Tuning a minibinder against an acyl-CoA thioesterase

The target is an acyl-CoA thioesterase from Salinigranum rubrum.

Target sequence: MDQPDLHYESAVEIRYSDLDTFGHVNNAVYATLCEEARVDYFRDLFDLGVHDISFVVARAELDYRNAIPDVGDVTIAVGITGFGRTSFTMGYELRYADEVVATAETVQVAVDEAGEPIEVPDEWREVVAAARDRSDGV

Starting minibinder: LLTFVLEKDGNPTPLTAEDEERDPNGDTSYRFRISEHKTLTVRVRPDGSLKSTRQYPEGPYGPAELRLVIAYLEDGQLRLRVRQ

Folding the sequences together gives this model.
Amino acid sequence: MDQPDLHYESAVEIRYSDLDTFGHVNNAVYATLCEEARVDYFRDLFDLGVHDISFVVARAELDYRNAIPDVGDVTIAVGITGFGRTSFTMGYELRYADEVVATAETVQVAVDEAGEPIEVPDEWREVVAAARDRSDGV
Amino acid sequence: LLTFVLEKDGNPTPLTAEDEERDPNGDTSYRFRISEHKTLTVRVRPDGSLKSTRQYPEGPYGPAELRLVIAYLEDGQLRLRVRQ
């Protein structure tokens, strides 16, 4: 185990339509899986009322480690790994058949409806801390 | 020979890398100008597979409507798709 604790996990089924003509998952799917995992993360950990804040992806890094050679389940471990004043960093680890197939990191900036940066609410830090405590338990 | 396409709103157009560099380990890095404020760096392994992408804005807090640019290989092309 060589990554920070990514305290939330989701699973997505790879379907035949996700495979390219060579029988491997298209690289575009990996990015989509990260985005969907982020959506699930916020939906599961945050109330709708708390989740009134919009954000934009200011930076993104994706590393493609191994091809996914067939249909089946991909697990995505994801979590907020750090906070700035108006930003937060998320890490992602994608596994197929117990093997890391990709890793990613994104930085999101919280914005108002005019697209101007705003502070990340302090309560988000507490939500993340509580989620990390629950992931250590059963 | 790898060619490049930018897909925006379903409209593919040819794209030229601003920079192309062979690393000592054999990877090739391509840098693309996606918009006035955004570049994308794509690394491709010697076997032609996609190794990594890096997207960094160039300027504080320009219009924040740009989303993740998706890079993938298809039909001998590196395709860069801007999501809605």
């Amino acid at each position: 185990m060589d990554q920070p604790d990514l305290h939330y996990e989701s699973a997505v089924e790879i379907r035949y339509s996700d495979l390219d003509t060579f029988g491997h998952v298209n690289n575009a799917v990996y990015a989509t899986l990260c985005e969907e995992a982020r959506v699930d993360y916020f939906r599961d950990l945050f109330d709708l009322g708390v989740h009134d804040i919009s954000f934009v992806v200011a930076r993104a890094e994706l590393d493609y480690r191994n091809a996914i050679p067939d249909v089946g389940d991909v697990t995505i471990a994801v979590g907020i790994t750090g906070f700035g004043r108006t930003s937060f960093t998320m890490g992602y680890e994608l596994r197929y058949a117990d093997e890391v197939v990709a890793t990613a990191e994104t930085v999101q900036v919280a914005v108002d409806e005019a697209g101007e940066p705003i502070e990340v609410p302090d309560e988000w830090r507490e939500v993340v801390a509580a989620a990390r405590d629950r992931s250590d338990g059963v | 020979l790898l060619t490049f396409v930018l897909e925006k709103d379903g409209n593919p157009t040819p794209l030229t890398a601003e920079d192309e560099e062979r690393d000592p380990n054999g990877d090739t890095s391509y840098r693309f100008r996606i918009s006035e404020h955004k570049t994308l760096t794509v690394r491709v392994r010697p076997d032609g597979s996609l190794k990594s992408t890096r997207q960094y804005p160039e300027g504080p807090y320009g219009p924040a409507e740009l989303r993740l640019v998706i890079a993938y290989l298809e039909d001998g092309q590196l395709r860069l798709r801007v999501r809605q």

All structures and effects on binding described here come from computer predictions, not measurements.

Step 1. Would passing over K51I with S52N mean missing a better binder?

Prediction: No, binding falls far below the starting design, which remains the baseline. Binder Lys51 makes a backbone hydrogen bond with target Tyr64, and its neighbour Ser52 rests against target Asp63. The variant has no reliable bound structure. Either new side chain could be disturbing this pairing of strands.

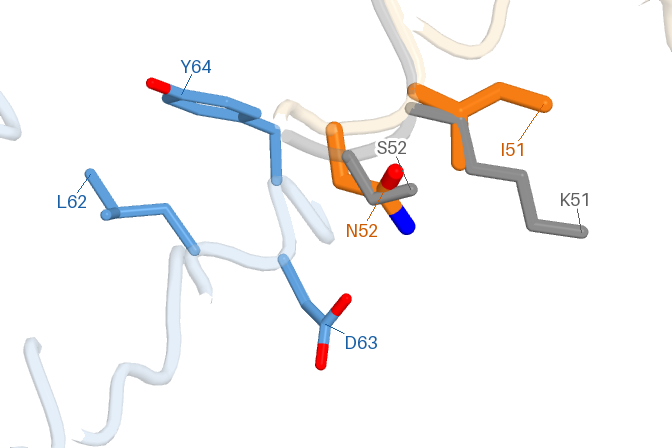
K51I and S52N overlaid on the baseline pose near target Leu62, Asp63 and Tyr64, with old side chains gray, new ones orange and target residues blue. The close-ups each come from a single predicted structure, whose polar contacts are dashed; the text goes by what most predictions agree on, which may be fewer bonds.

Step 2. Does the R45V, A64W variant enhance binding?

Prediction: No, it sharply reduces it. Binder Arg45 reaches from a loop to hydrogen-bond with the backbone of target Tyr64, while binder Ala64 just grazes target Val56. Valine cannot supply that bond and tryptophan needs much more room, but with no dependable pose, the cause stays open.

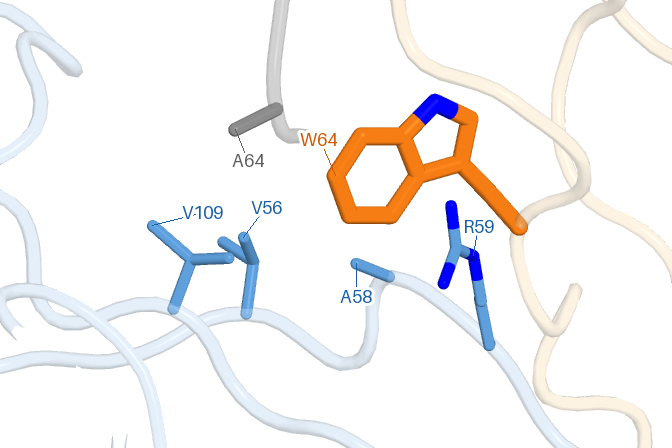
A64W overlaid on the baseline pose near target Val56, Ala58, Arg59 and Val109.

Step 3. Suppose L40V, T53A and L66F were introduced. What would happen to binding?

Prediction: It would probably weaken greatly. In the baseline binder, Leu40 has no consistent target contact, Thr53 pairs its backbone with target Leu62, and Leu66 brushes target Val57. The variant finds no convincing placement. Alanine favors strands less than threonine does, which may contribute.

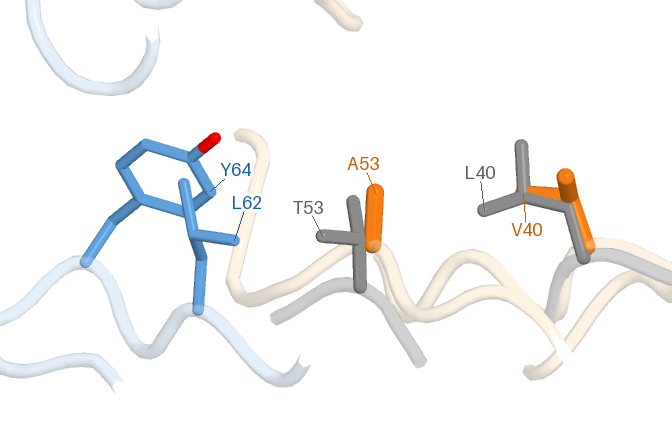
T53A and L40V overlaid on the baseline pose, with target Leu62 and Tyr64.

Step 4. Is the P57L, Y61F, E65D variant a downgrade?

Prediction: No, an upgrade, and all three changes enter the baseline. Binder Pro57 sits against target Ala58, and Leu57 keeps that contact while adding a backbone hydrogen bond. Proline has no amide hydrogen to donate, so replacing it plausibly extends the strand pairing.

In the following loop, Tyr61 only skims target Val109, whereas Phe61 settles on target Val56, a nonpolar partner for its ring. Asp65 lightly touches the same valine, where Glu65 had no regular contact. The gain comes despite two lost hydrogen bonds, from binder Arg54 to target Leu62 and binder Tyr56 to target Glu61, and no single change can claim it.

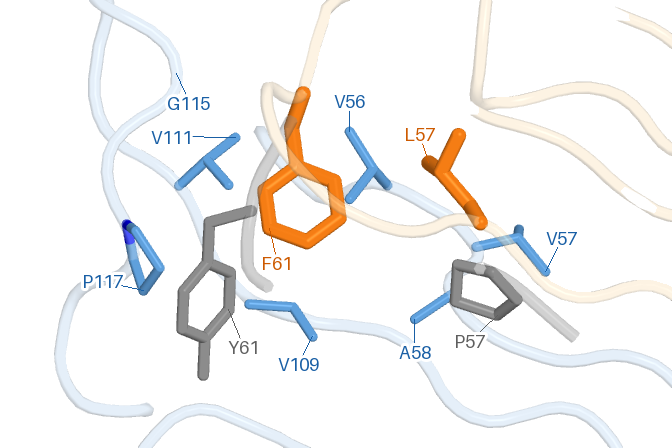
P57L and Y61F beside target Val56, Val57, Ala58 and Val109.

Step 5. Does L50R with F61W give better affinity than the baseline?

Prediction: No, far poorer affinity. Binder Leu50 nestles against target Asn27 and Tyr64, and Phe61 against target Val56. Arginine brings a charge to the first site and tryptophan a larger ring to the second. Either might interfere, and no trustworthy pose emerges.

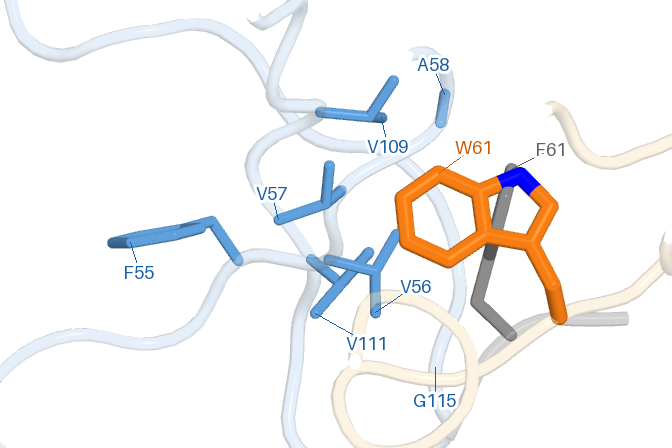
F61W overlaid on the baseline pose near target Val56, Ala58, Val109 and Val111.

Step 6. What is the expected effect of R45E?

Prediction: It diminishes binding, so Arg45 stays. The arginine's hydrogen bond to the backbone of target Tyr64 disappears, and Glu45 makes no lasting contact in its place. A likely reason is that glutamate cannot donate to a backbone carbonyl as arginine can.

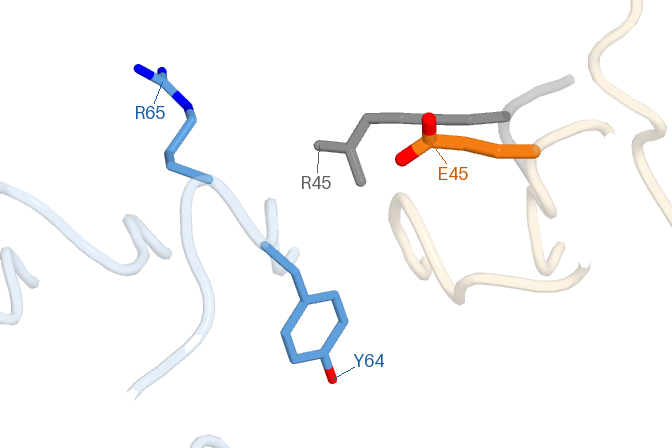
R45E beside target Tyr64 and Arg65.

Step 7. Would leaving out L66W with L68V cost us a better binder?

Prediction: No, it binds about the same, and the baseline stands. In this binder loop, Leu66 lies against target Phe55 and Val56, while Trp66 lies against Val56 and Val111. Val68 keeps the contact Leu68 had with target Val57, and binder Phe61 picks up target Ala58. This looks like an even trade of nonpolar contacts.

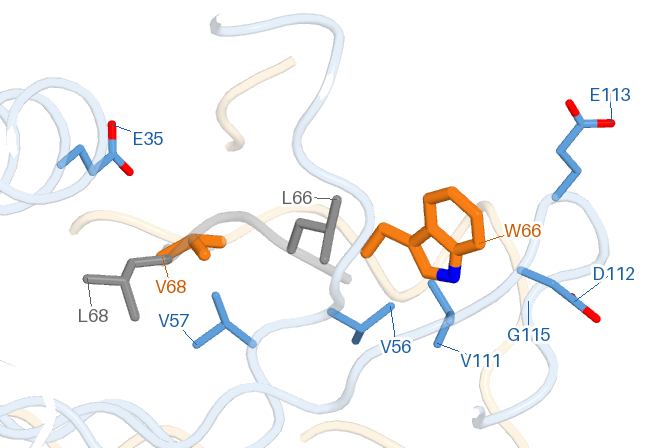
L66W and L68V near target Glu35, Val56, Val57 and Val111, with the baseline binder overlaid on the new pose.

Step 8. Do L50S, F61L and Y72Q together enhance binding?

Prediction: No, they reduce it drastically, leaving no credible complex. Each shrinks a binder side chain that covers target surface: Leu50 on Asn27 and Tyr64, Phe61 on Val56, and Tyr72 on Asn26 and Ala28. Lost packing is a reasonable guess, though the three effects cannot be separated.

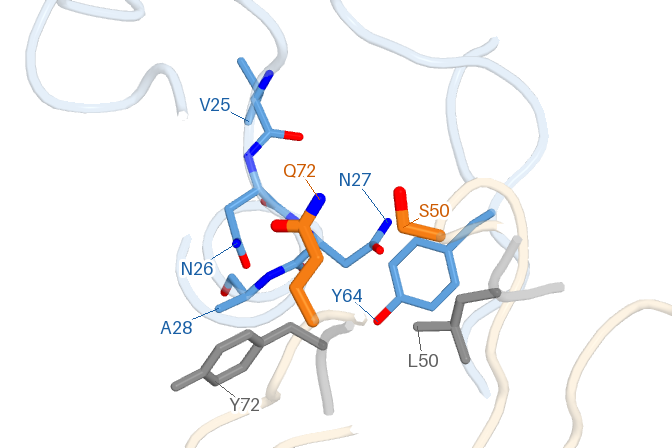
Y72Q and L50S overlaid on the baseline pose near target Asn26, Asn27, Ala28 and Tyr64.

Step 9. What would happen if the binder carried K51F and T53R?

Prediction: Binding would probably become much weaker. Binder Lys51 and Thr53 form backbone hydrogen bonds with target Tyr64 and Leu62, respectively. Phenylalanine and arginine could make the same bonds in principle, so side-chain crowding may be the trouble. The variant's pose is too uncertain to tell.

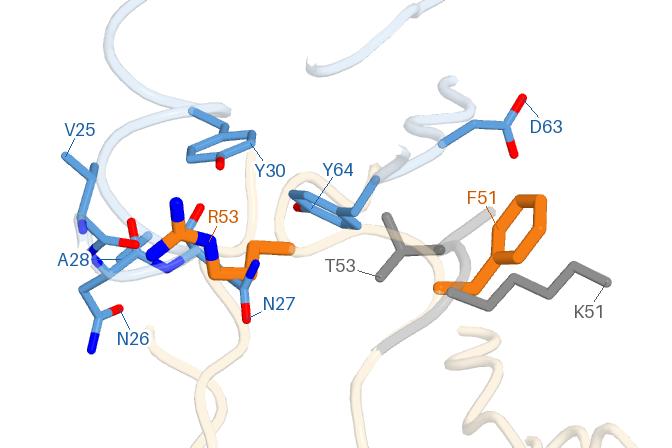
K51F and T53R overlaid on the baseline pose near target Asn27, Ala28, Asp63 and Tyr64.

Step 10. Should L50E count as a downgrade?

Prediction: Yes, a severe one. Replacing the leucine that sits against target Asn27 and Tyr64 is enough by itself to lose a well-defined pose. The site seems to need a nonpolar side chain, which also fits the arginine and serine variants in steps 5 and 8.

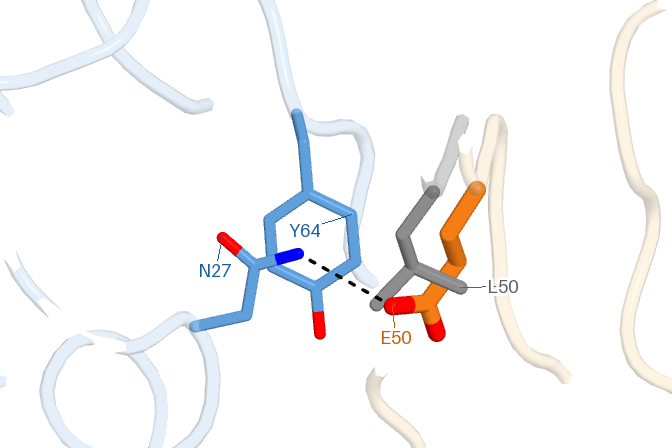
L50E beside target Asn27 and Tyr64.

Step 11. Does E58A with L66R improve affinity?

Prediction: Yes, and both changes join the baseline. Binder position 58 has no persistent target contact as either glutamate or alanine. Arg66 keeps Leu66's contact with target Val56 but gives up Phe55, and binder Arg83 now also leans on target Glu35. These shifts hardly explain the gain. Both changes make the binder more positive, which may suit an acidic target.

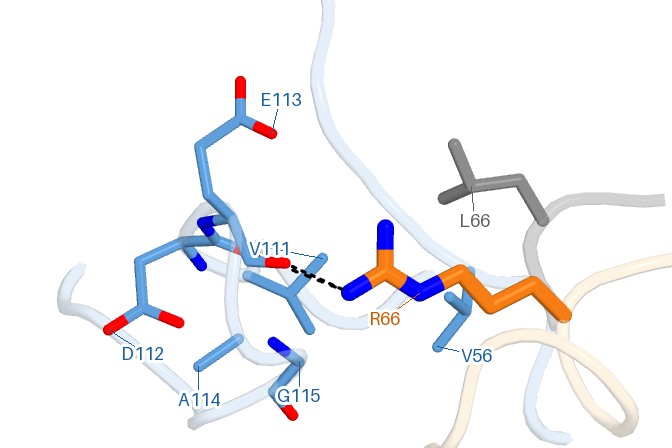
L66R near target Val56, Val111, Asp112 and Glu113, with the previous baseline overlaid on the new pose.

Step 12. What should we expect from S52H, Q55L and Y72A together?

Prediction: Greatly diminished binding. In the baseline binder, Ser52 touches target Asp63, Gln55 pairs its backbone with target Ala60, and Tyr72 covers target Asn26, Asn27 and Ala28. Alanine removes that ring while the other changes alter the pairing strand. No reliable structure is available to show which matters most.

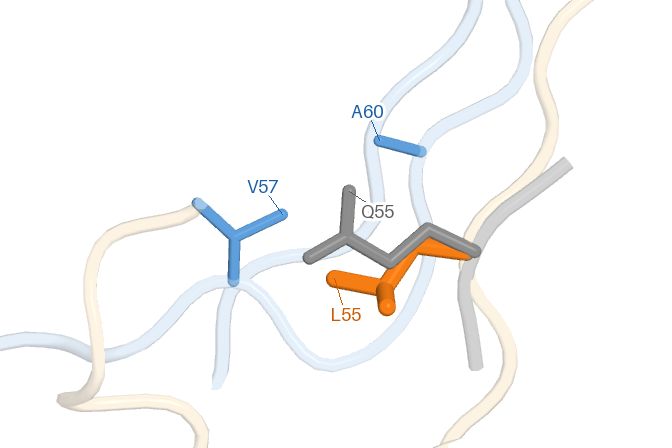
Q55L overlaid on the baseline pose near target Val57 and Ala60.

Step 13. Would skipping R83H mean overlooking a better binder?

Prediction: No, binding is about the same, and Arg83 stays. The arginine packs against target Glu35, forms a salt bridge with it and hydrogen-bonds to target Thr32. His83 makes just a hydrogen bond to Glu35, which suggests this salt bridge is dispensable if a polar contact remains.

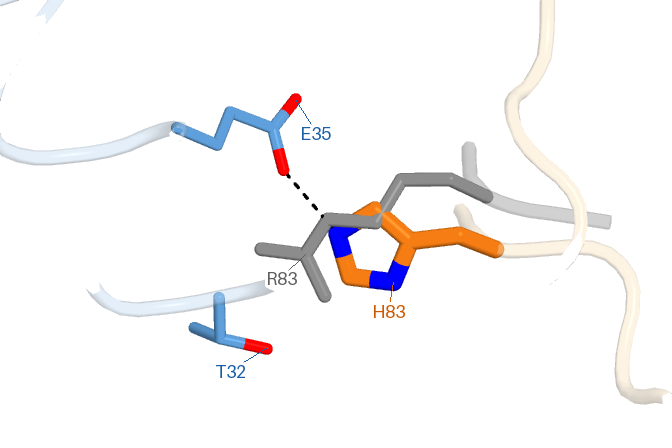
R83H beside target Thr32 and Glu35.

Step 14. Does the R45Q, K51R, Y72R variant strengthen binding?

Prediction: No, it weakens it enormously, and the pose becomes unreliable. Binder Arg45 and Lys51 both hydrogen-bond to the backbone of target Tyr64, and Tyr72 spans target Asn26 through Ala28. K51R is chemically mild, but shortening the donor at 45 or swapping a ring for a charge at 72 could each be costly.

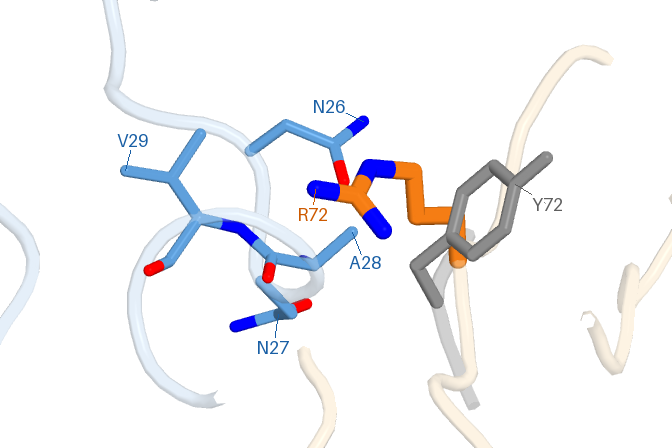
Y72R overlaid on the baseline pose near target Asn26, Asn27, Ala28 and Val29.

Step 15. Suppose S52D, R54I and Y72N were introduced. How would binding respond?

Prediction: It would likely drop steeply, with no clear bound arrangement. Binder Ser52 touches target Asp63, and Arg54 forms salt bridges with target Glu61 and Asp63. Removing that positive charge while adding a negative one may repel this acidic stretch. The binder also loses the Tyr72 ring over target Asn26 through Ala28, so charge need not be the cause.

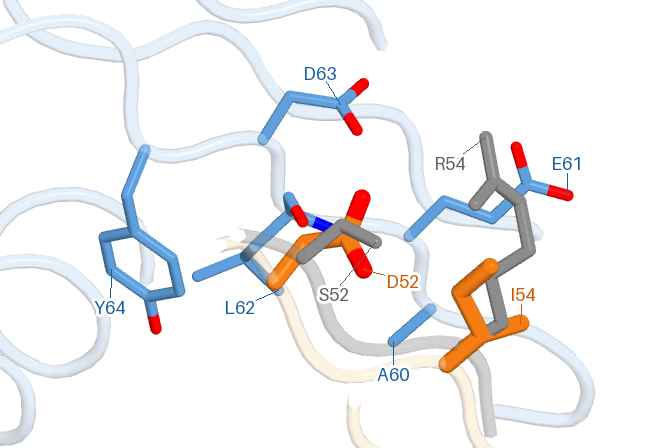
R54I and S52D overlaid on the baseline pose near target Glu61, Leu62 and Asp63.

Step 16. Is Y72W a downgrade from the baseline?

Prediction: No, an upgrade, and it is kept. Trp72 covers the same target residues as Tyr72, namely Asn26, Asn27 and Ala28, perhaps more fully with its broader ring. Elsewhere, binder Leu57 and Asp65 now press against target Val56, and Asp65 gains a backbone hydrogen bond with target Val57. Binder Arg54 loses its salt bridge to target Asp63, while binder Arg66 and Ile70 slip off target Val56 and Ala31, respectively.

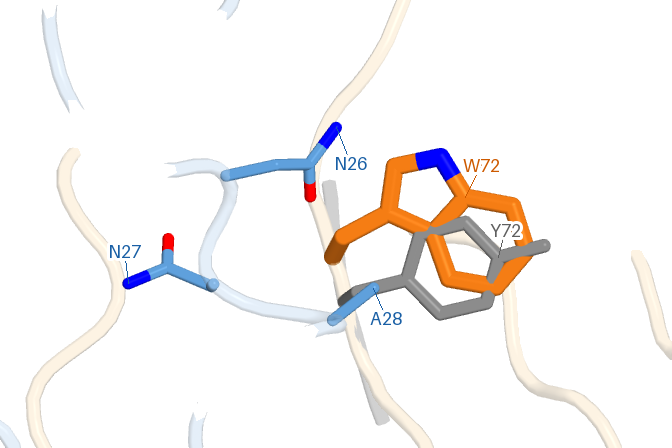
Y72W beside target Asn26, Asn27 and Ala28.

The best design overall carries P57L, E58A, Y61F, E65D, L66R and Y72W. It has a confidently modelled interface and is predicted to bind far better than the start.

Final sequence: LLTFVLEKDGNPTPLTAEDEERDPNGDTSYRFRISEHKTLTVRVRPDGSLKSTRQYLAGPFGPADRRLVIAWLEDGQLRLRVRQ

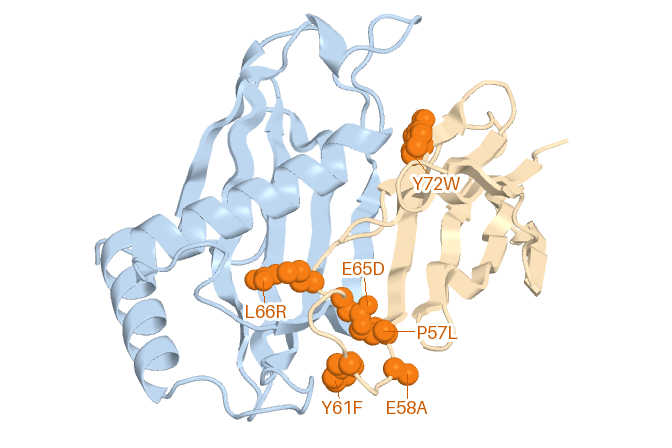
The final complex, with the target pale blue, the binder pale orange and side chains that differ from the start as orange spheres.

What does this target want? The predictions favor a binder strand that pairs through positions 51, 53, 55 and 57 with target Tyr64, Leu62, Ala60 and Ala58, with a residue such as leucine at 57 to supply the amide hydrogen proline lacks. The clearest single preferences in the binder are nonpolar leucine at 50, hydrogen-bonding arginine at 45 and a large aromatic at 72, where tryptophan beats tyrosine.

The favored binder loop, supported only by combined changes, places Phe61 against target Val56, Val111 and Pro117, and Asp65 along target Val56 and Val57. Its Arg66 rests on target Phe55 and hydrogen-bonds to the backbone of target Val50 and Ile53. Target Glu35 takes salt bridges from binder Arg67 and Arg83, although histidine serves about as well at 83.

The predictions argue against glutamate at binder positions 45 or 50. They also suggest caution with nonaromatic residues at 72 and with changes to 51 through 55, since every such variant fares far worse, though always with several changes at once.